An isoleucine on a surface loop is the landmark of this site on SsgA, a sporulation and cell division protein from Nocardiopsis. Nearby lie hydrophobic strands and a loop rich in aspartates. The binder is a nanobody, numbered sequentially along its chain.

Target: MSAATITHHTQWMSSDDDQTVHDLQLAYDPAHPYAIEARFVLDSSDPDAVLVWEVDRGVLDQGVASWAGDGDVRVRVWTPLPTLVLVELLDGITGRWGRFLARRTELEAFLAETYRLVPSGTEHVDVDATVAALLTGGEL

Starting nanobody: QVQLVESGGGLVQVGGSLRLSCVVSGSRSNNYVMGWYRQAPGKRREMVADIYPSGSTKYAGSVKGRFTISRDNAKKTSYLQMNNVKPEDTGVYYCRLLSLHDYWGQGTQVTVSS

Here is the predicted structure of the unmutated complex.
Amino acid sequence: MSAATITHHTQWMSSDDDQTVHDLQLAYDPAHPYAIEARFVLDSSDPDAVLVWEVDRGVLDQGVASWAGDGDVRVRVWTPLPTLVLVELLDGITGRWGRFLARRTELEAFLAETYRLVPSGTEHVDVDATVAALLTGGEL
Amino acid sequence: QVQLVESGGGLVQVGGSLRLSCVVSGSRSNNYVMGWYRQAPGKRREMVADIYPSGSTKYAGSVKGRFTISRDNAKKTSYLQMNNVKPEDTGVYYCRLLSLHDYWGQGTQVTVSS
């Protein structure tokens, strides 16, 4: 299996401090179908110069619609301007939250791409069993 | 709550070697950049080496080929192996941890004697 990783380049703005704009890649690998990687790009000339947070796809999807969270990630529509989404990531070093504003439509578009590749509810499905079902019953 | 404790500094002769250690306590994660910086008297603090969670490293030009940064994630420890030291390597060496926030150790003195 060699399904392509989906990546989007985006920018998130810190809501806590000096309005720092962070360059990010959002990445989705079908081999890890529940997870989205938020990769903070520290040096654009070095692909290894990243810090990565794993965000549950379901949490992000619910969060861009209204509100969702787990122990390490909180996502909600930002009330002052609902075209933005507030993403909070737990800094596992200190237990402090980093707070970031992202464009809602960008997150929605990225999620839509991930769901075209691995539809909601099929993350556990055996690829061979899925292919067999398509061949005998038509479309899923 | 995060504490960075440097050790291994001291007096070393020109051409000698010294190994610095930085232990991170209070952390639940290895998701950070670990770095070593130094400050000579009357000079600005400068980067010496960084090591990313991936294991990828970067060095200042003045130390490349002589110094090696490494990390042991199980021990939450970063190491700076300093070989073939020169008088210009004298200074206070600081451990740096970068995550969503920036953290510094107290520093450890390295003095290179001729």
């Amino acid at each position: 299996m060699s399904a392509a990783t989906i990546t989007h380049h985006t920018q998130w703005m810190s809501s806590d401090d000096d309005q720092t704009v962070h360059d990010l890649q959002l990445a989705y690998d079908p081999a890890h179908p529940y997870a989205i990687e938020a990769r903070f790009v520290l040096d654009s000339s070095d692909p290894d110069a990243v810090l990565v947070w794993e965000v549950d796809r379901g949490v992000l999807d619910q969060g861009v619609a209204s509100w969702a969270g787990d122990g390490d990630v909180r996502v909600r529509v930002w009330t002052p301007l609902p075209t933005l989404v507030l993403v909070e990531l737990l800094d596992g070093i200190t237990g402090r939250w980093g707070r970031f504003l992202a464009r809602r439509t960008e997150l929605e578009a990225f999620l839509a791409e991930t769901y075209r590749l691995v539809p909601s509810g099929t993350e556990h499905v055996d690829v061979d069993a899925t292919v067999a079902a398509l061949l005998t019953g038509g479309e899923l | 709550q995060v504490q960075l404790v440097e050790s291994g500094g001291g007096l070393v002769q020109v051409g000698g070697s010294l190994r610095l250690s930085c232990v991170v306590s209070g952390s639940r994660s290895n998701n950070y950049v670990m770095g070593w910086y130094r400050q000579a008297p009357g000079k600005r603090r400068e980067m010496v080496a960084d090591i990313y969670p991936s294991g990828s490293t970067k060095y200042a030009g003045s130390v490349k080929g002589r110094f090696t940064i490494s990390r042991d994630n199980a021990k939450k420890t970063s190491y700076l192996q300093m070989n073939n030291v020169k008088p210009e390597d004298t200074g206070v060496y600081y451990c740096r941890l970068l995550s969503l926030h920036d953290y510094w150790g107290q520093g450890t003195q390295v003095t290179v004697s001729s």

All structures and outcomes here are computed predictions, not measurements. The starting design reaches that isoleucine, the target's I93, with CDR1, CDR3 and its framework. CDR2 faces the acidic loop. Each trial modifies the baseline, the best design so far, and every replacement is in the binder.

Would you keep a variant with N31L, Y52H and P53I, or drop it?

Result: Drop it; predicted binding suffers badly. In the baseline, N31 in CDR1 hydrogen bonds to the backbone of target V52, which a leucine side chain cannot do. In CDR2, Y52 rests on target L42 and A49, and P53 on target L51. The variant has no reliable pose, so the cause is uncertain.

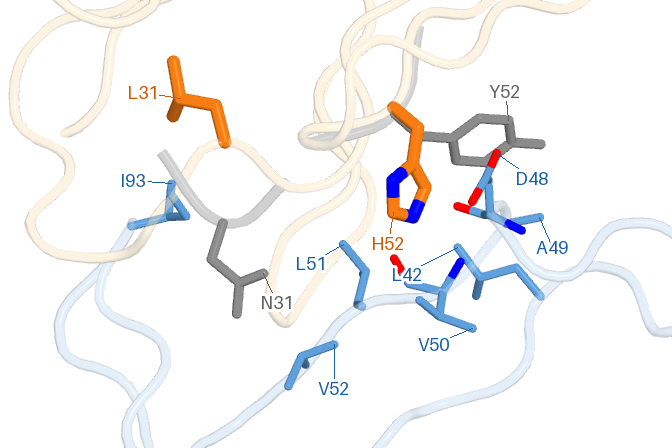
Y52H and N31L overlaid on the baseline pose near target L42, A49 and V52, with old side chains gray, new ones orange and target residues blue. Throughout, dashed lines are the polar contacts of just the one model drawn; only those that persist from model to model count as bonds in the text.

What would you expect from S27G?

Result: Expect stronger binding, probably. This CDR1 position goes from leaning on target I93 to forming a backbone-to-backbone hydrogen bond with it, perhaps thanks to glycine's flexibility. Although binder H101 loses its hydrogen bond to target D91, this becomes the baseline.

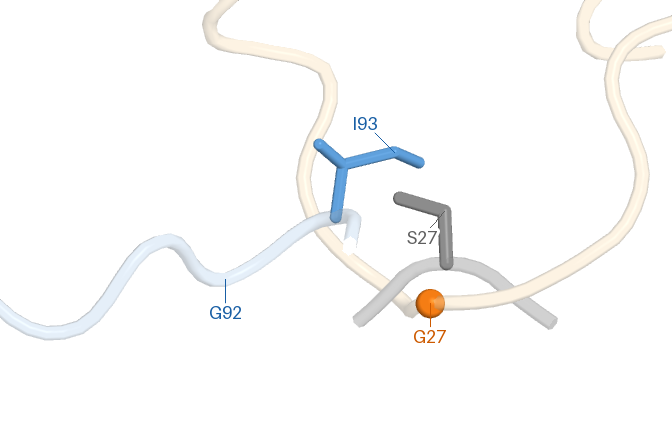
S27G beside target G92 and I93.

Do S29L, Y52R and K58P weaken binding?

Result: Yes, predicted binding is much weaker, with no trustworthy pose. S29 in CDR1 had nestled against target G92 and I93. Arginine puts a charge where Y52 had nonpolar partners, and proline cannot make the salt bridge from K58 in CDR2 to target D43. Any of these could matter.

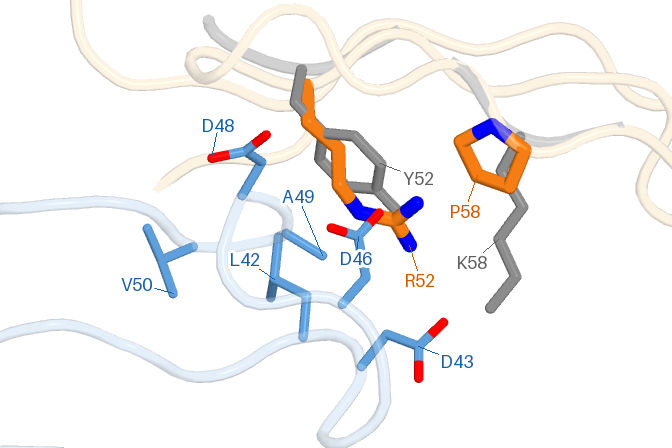
Y52R and K58P overlaid on the baseline pose near target L42, D43 and A49.

Do P53L, S54D and S99G leave the target more firmly bound?

Result: No, far less firmly in the model, which cannot place the binder confidently. Binder P53 loses its ring, and S54, which grazed target D48, becomes a potentially repelling acid. In CDR3, glycine removes the hydroxyl that S99 offered target D91.

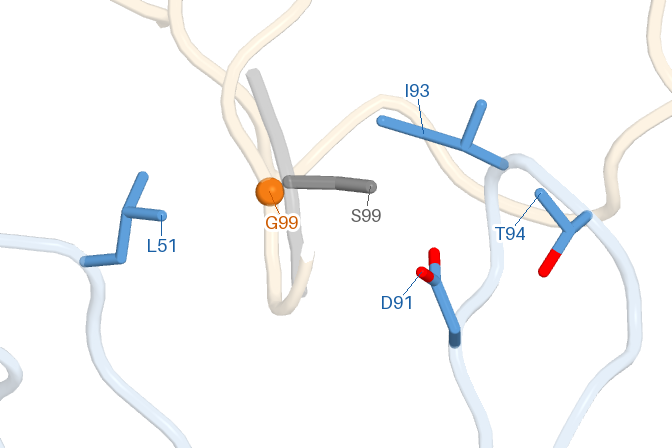
S99G near target D91, I93 and T94.

Is L100F one to keep or drop?

Result: Drop it; predicted binding suffers. This CDR3 leucine sits against the target's F40, W53, L89, D91 and F100. Phenylalanine keeps the hydrophobic partners and trades D91 for G98. An aromatic ring looks suitable here, and the contacts don't clearly explain the decline.

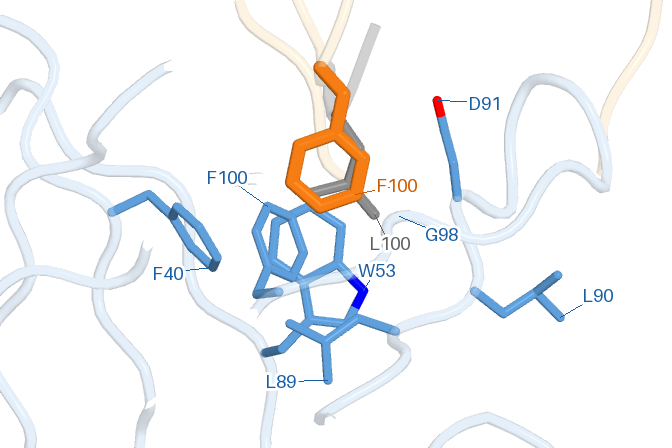
L100F among target F40, W53, L89 and F100.

What should happen with Y52F, P53T and T57A?

Result: Expect weaker binding, likely. Binder F52 keeps tyrosine's contacts with target L42 and A49, and position 57 has no stable contact either way. But where proline rested on target L51, threonine only brushes it and V50. That looser fit may be the cost.

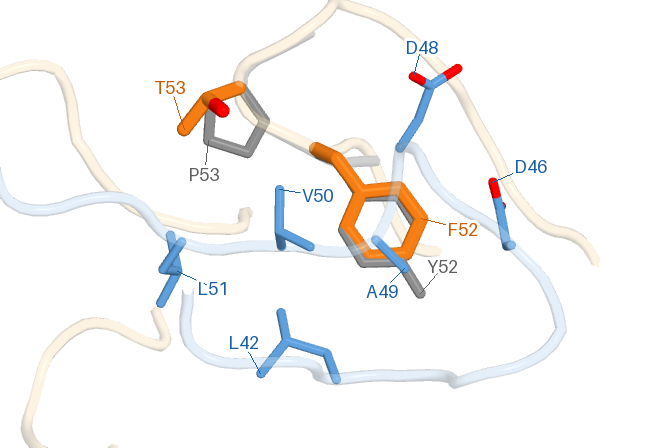
Y52F and P53T near target L42, A49, V50 and L51.

Do S54N, L100F and H101W make this a weaker binder?

Result: No, a stronger one, as modelled. Binder N54 hydrogen bonds to target D48, which serine only grazed. In CDR3, phenylalanine retains all of leucine's partners and adds target G98. Histidine lay against target R96 alone, whereas the broader tryptophan also covers D91, W97 and G98. Binder V33 slips from target L51, but all three replacements carry forward. Since L100F fared worse alone, the gain probably depends on its companions.

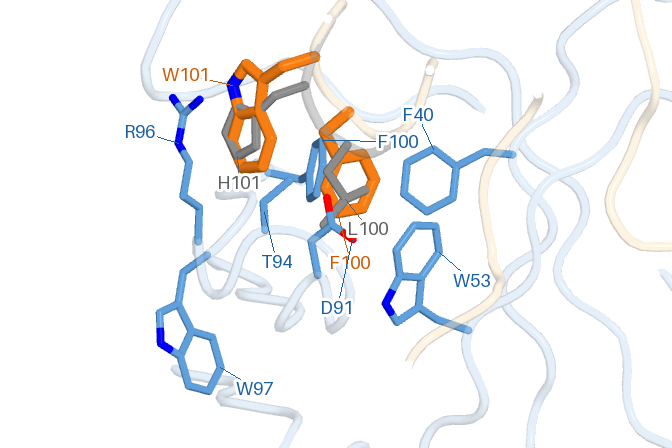
L100F and H101W with target F40, W53, D91, R96 and W97.

Is the target held more firmly with G26P, V33Y and S99D?

Result: No, much less firmly by prediction, and no dependable pose emerges. In CDR1, G26 and V33 made only glancing contacts, so a rigid proline or bulky tyrosine may not fit. Aspartate at binder position 99 could repel target D91, serine's hydrogen-bond partner.

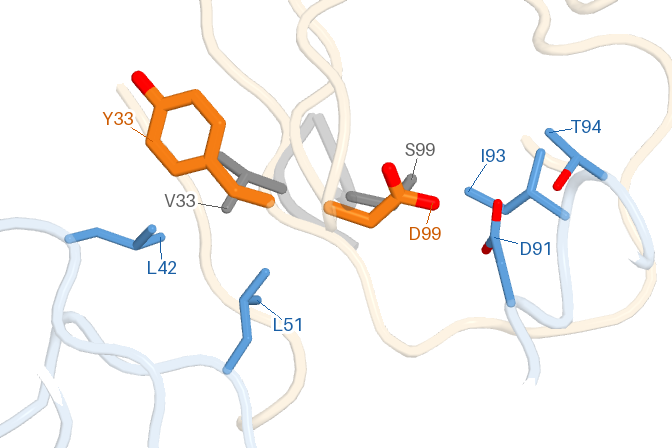
S99D and V33Y near target L42, L51 and D91.

Would you keep or drop G27Q, V33L and L97I?

Result: Drop them; computed binding falls sharply. Binder Q27 still touches target I93 but loses the backbone hydrogen bond. L33 settles on target L42, and I97 in CDR3 meets I93 as leucine did. Elsewhere, binder R28 gains a backbone bond to target G92, but V24 and S29 leave target I93 and W101 leaves target W97. No single culprit stands out.

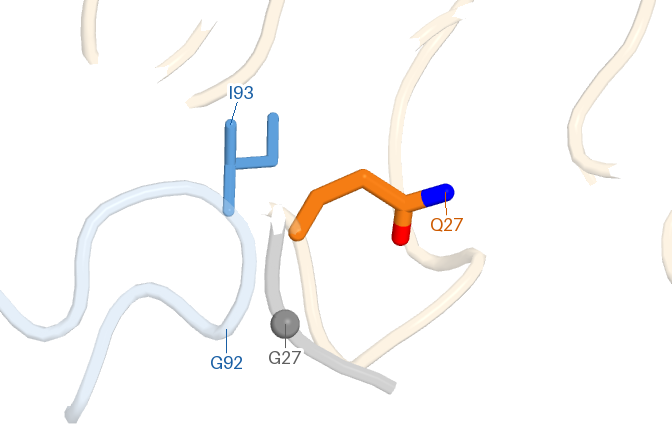
G27Q beside target G92 and I93.

What would you expect from G27S, S56G and W101Y?

Result: Expect much weaker binding. Binder S27 gives up the backbone bond to target I93, and glycine at CDR2 position 56 scarcely reaches target D48, where serine sat. Of tryptophan's four target partners, the smaller tyrosine keeps only R96. Thinner contact across all three loops plausibly explains the drop.

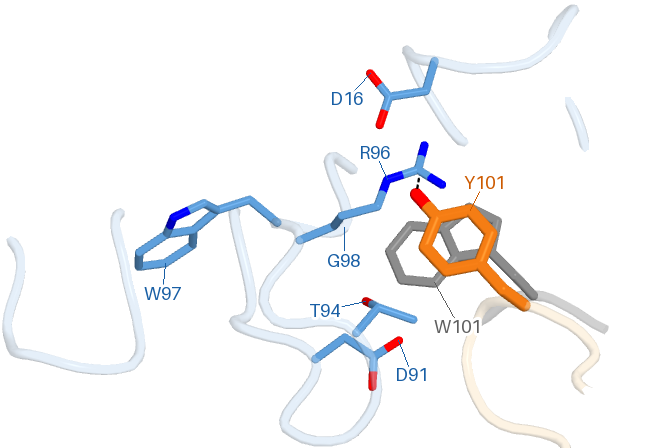
W101Y near target D91, R96, W97 and G98.

Do N54Y, F100L and W101P weaken binding?

Result: Yes, greatly, says the prediction, though it yields no reliable pose. They remove the binder's amide that bonded to target D48 and both aromatic rings at the CDR3 tip. Leucine served at position 100 before, so suspicion falls more on the other replacements.

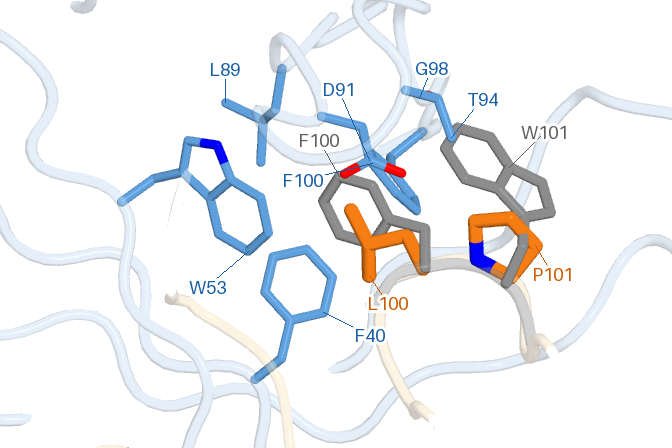
F100L and W101P near target F40, W53, L89 and D91.

Do S56Q, S99A and F100R tighten the hold on the target?

Result: No, the predicted hold is far looser and the pose uncertain. Glutamine lengthens the side chain facing target D48, and alanine cannot replace serine's bond to target D91. Arginine brings a charge to the position facing target F40, W53 and L89, probably a poor match.

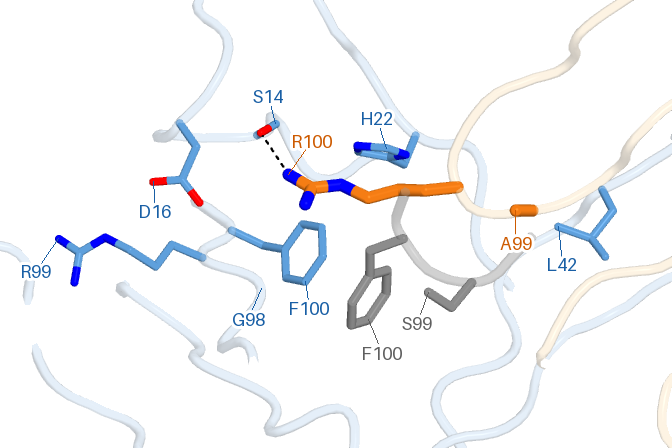
F100R and S99A with target L42, G98 and F100.

Are G27S, Y52F and S56T worth keeping?

Result: Keep them; predicted binding improves, making this the baseline. Binder F52 adds target V50 to L42 and A49, and T56 stays against target D48 while bonding to its backbone. S27 trades its backbone bond for simple contact with target I93. Next door, binder R28 gains a salt bridge to target D72, contact with L90 and a backbone bond to G92, though V24 and S29 lose some packing. G27S and Y52F both appeared in losing combinations, so the credit belongs to the set.

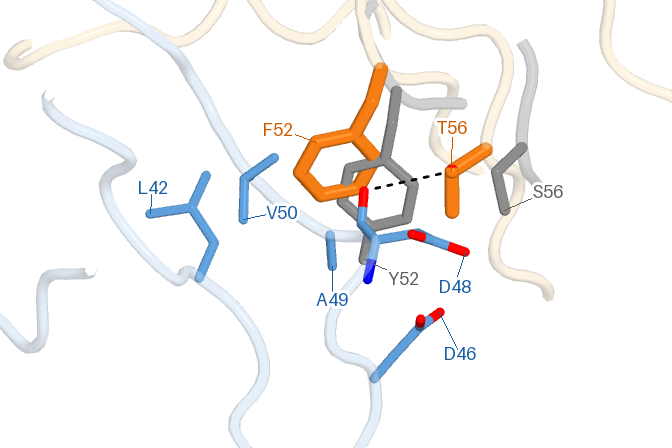
Y52F and S56T near target L42, D48, A49 and V50.

What is K58E likely to do?

Result: Expect far weaker binding. The binder's lysine forms salt bridges with target D43 and D46, and glutamate puts a negative charge beside both. Attraction presumably turns to repulsion. Binder R28 and S29 also lose backbone bonds to the target.

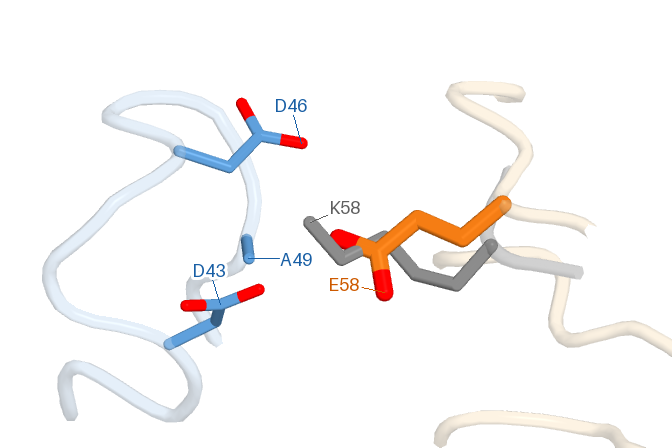
K58E facing target D43 and D46.

Do V33Y, T56G and W101Y make the binder weaker?

Result: Yes, much weaker in the model, with no credible pose. Binder V33 had rested on target L51, T56 had bonded to the backbone of target D48, and W101 had covered target D91 and R96. Crowding at the first site or lost contact at the others could be responsible.

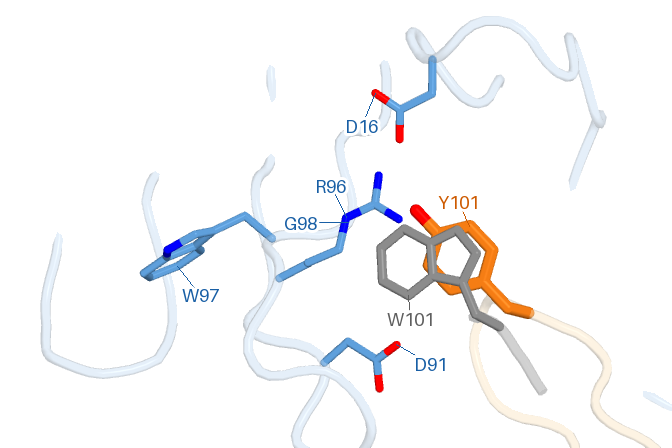
W101Y near target D91, R96 and W97.

Does Y103F leave the target more firmly bound?

Result: No, far less firmly, as computed. This CDR3 tyrosine lies against target I93 and T94 and hydrogen bonds to T94. Phenylalanine keeps only the packing against T94, and binder R28 and S29 lose backbone bonds too. The hydroxyl may help seat the binder around this target loop.

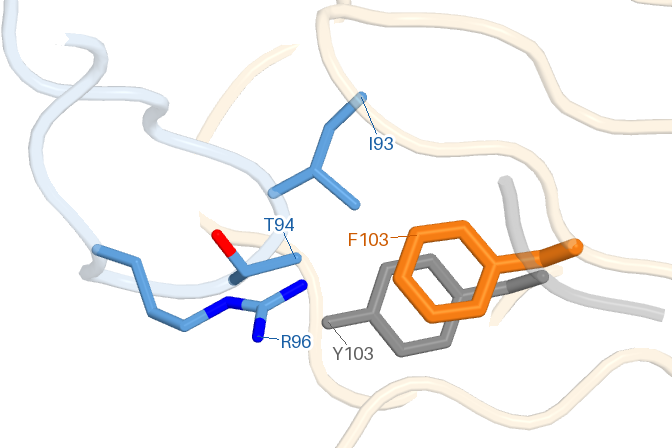
Y103F beside target I93, T94 and R96.

Would you keep or drop G26Y, R28Q and S29Y?

Result: Drop them; predicted binding suffers heavily, and the pose is unresolved. In the baseline, binder R28 and S29 form hydrogen bonds along the backbone of target D91 to I93. Glutamine cannot reproduce R28's salt bridge to target D72, and two bulky tyrosines may disturb this close CDR1 fit.

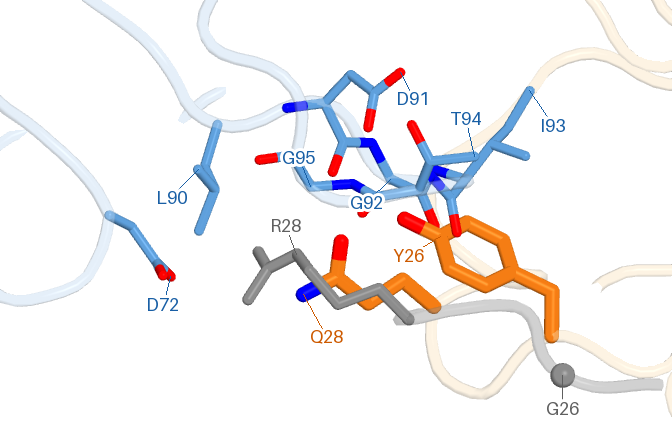
R28Q and G26Y overlaid on the baseline pose near target D72, G92 and I93.

The best design carries Y52F, S54N, S56T, L100F and H101W, with position 27 back to serine. Its modelled interface is confident, and its predicted binding is far better than the starting design's.

Best design: QVQLVESGGGLVQVGGSLRLSCVVSGSRSNNYVMGWYRQAPGKRREMVADIFPNGTTKYAGSVKGRFTISRDNAKKTSYLQMNNVKPEDTGVYYCRLLSFWDYWGQGTQVTVSS

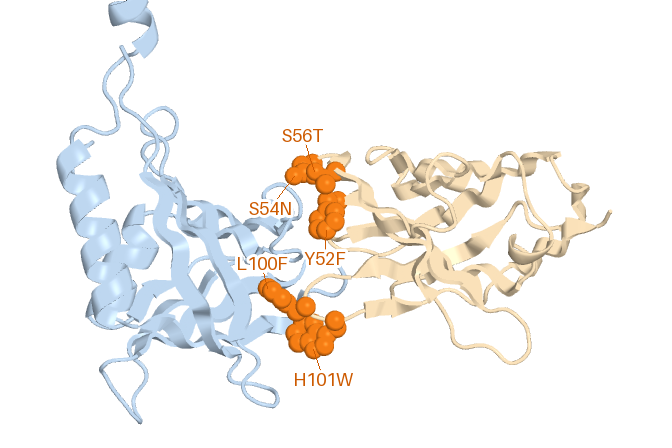
The whole complex, with the target pale blue, the binder pale orange and side chains that differ from the start as orange spheres.

So what does SsgA want? Around the target's D91 to T94, the predictions favor a close fit: backbone hydrogen bonds from binder R28 and S29, with R28 also reaching target D72, a small residue at binder position 27, and hydroxyls on S99 and Y103. For the target's F40, W53 and L89, they favor a hydrophobic side chain at binder position 100, with phenylalanine succeeding alongside N54 and W101 but not alone.

In CDR2, they favor an aromatic ring at 52, proline at 53, compact hydrogen-bonding side chains at 54 and 56, and lysine at 58 facing target D43 and D46. The clearest things to avoid are an acid at binder position 58 and losing the hydroxyl of Y103. Bulk at 26, 29 or 33, acids near target D48 or D91, and shrinking W101 also look unfavorable, though these were only tried in combinations.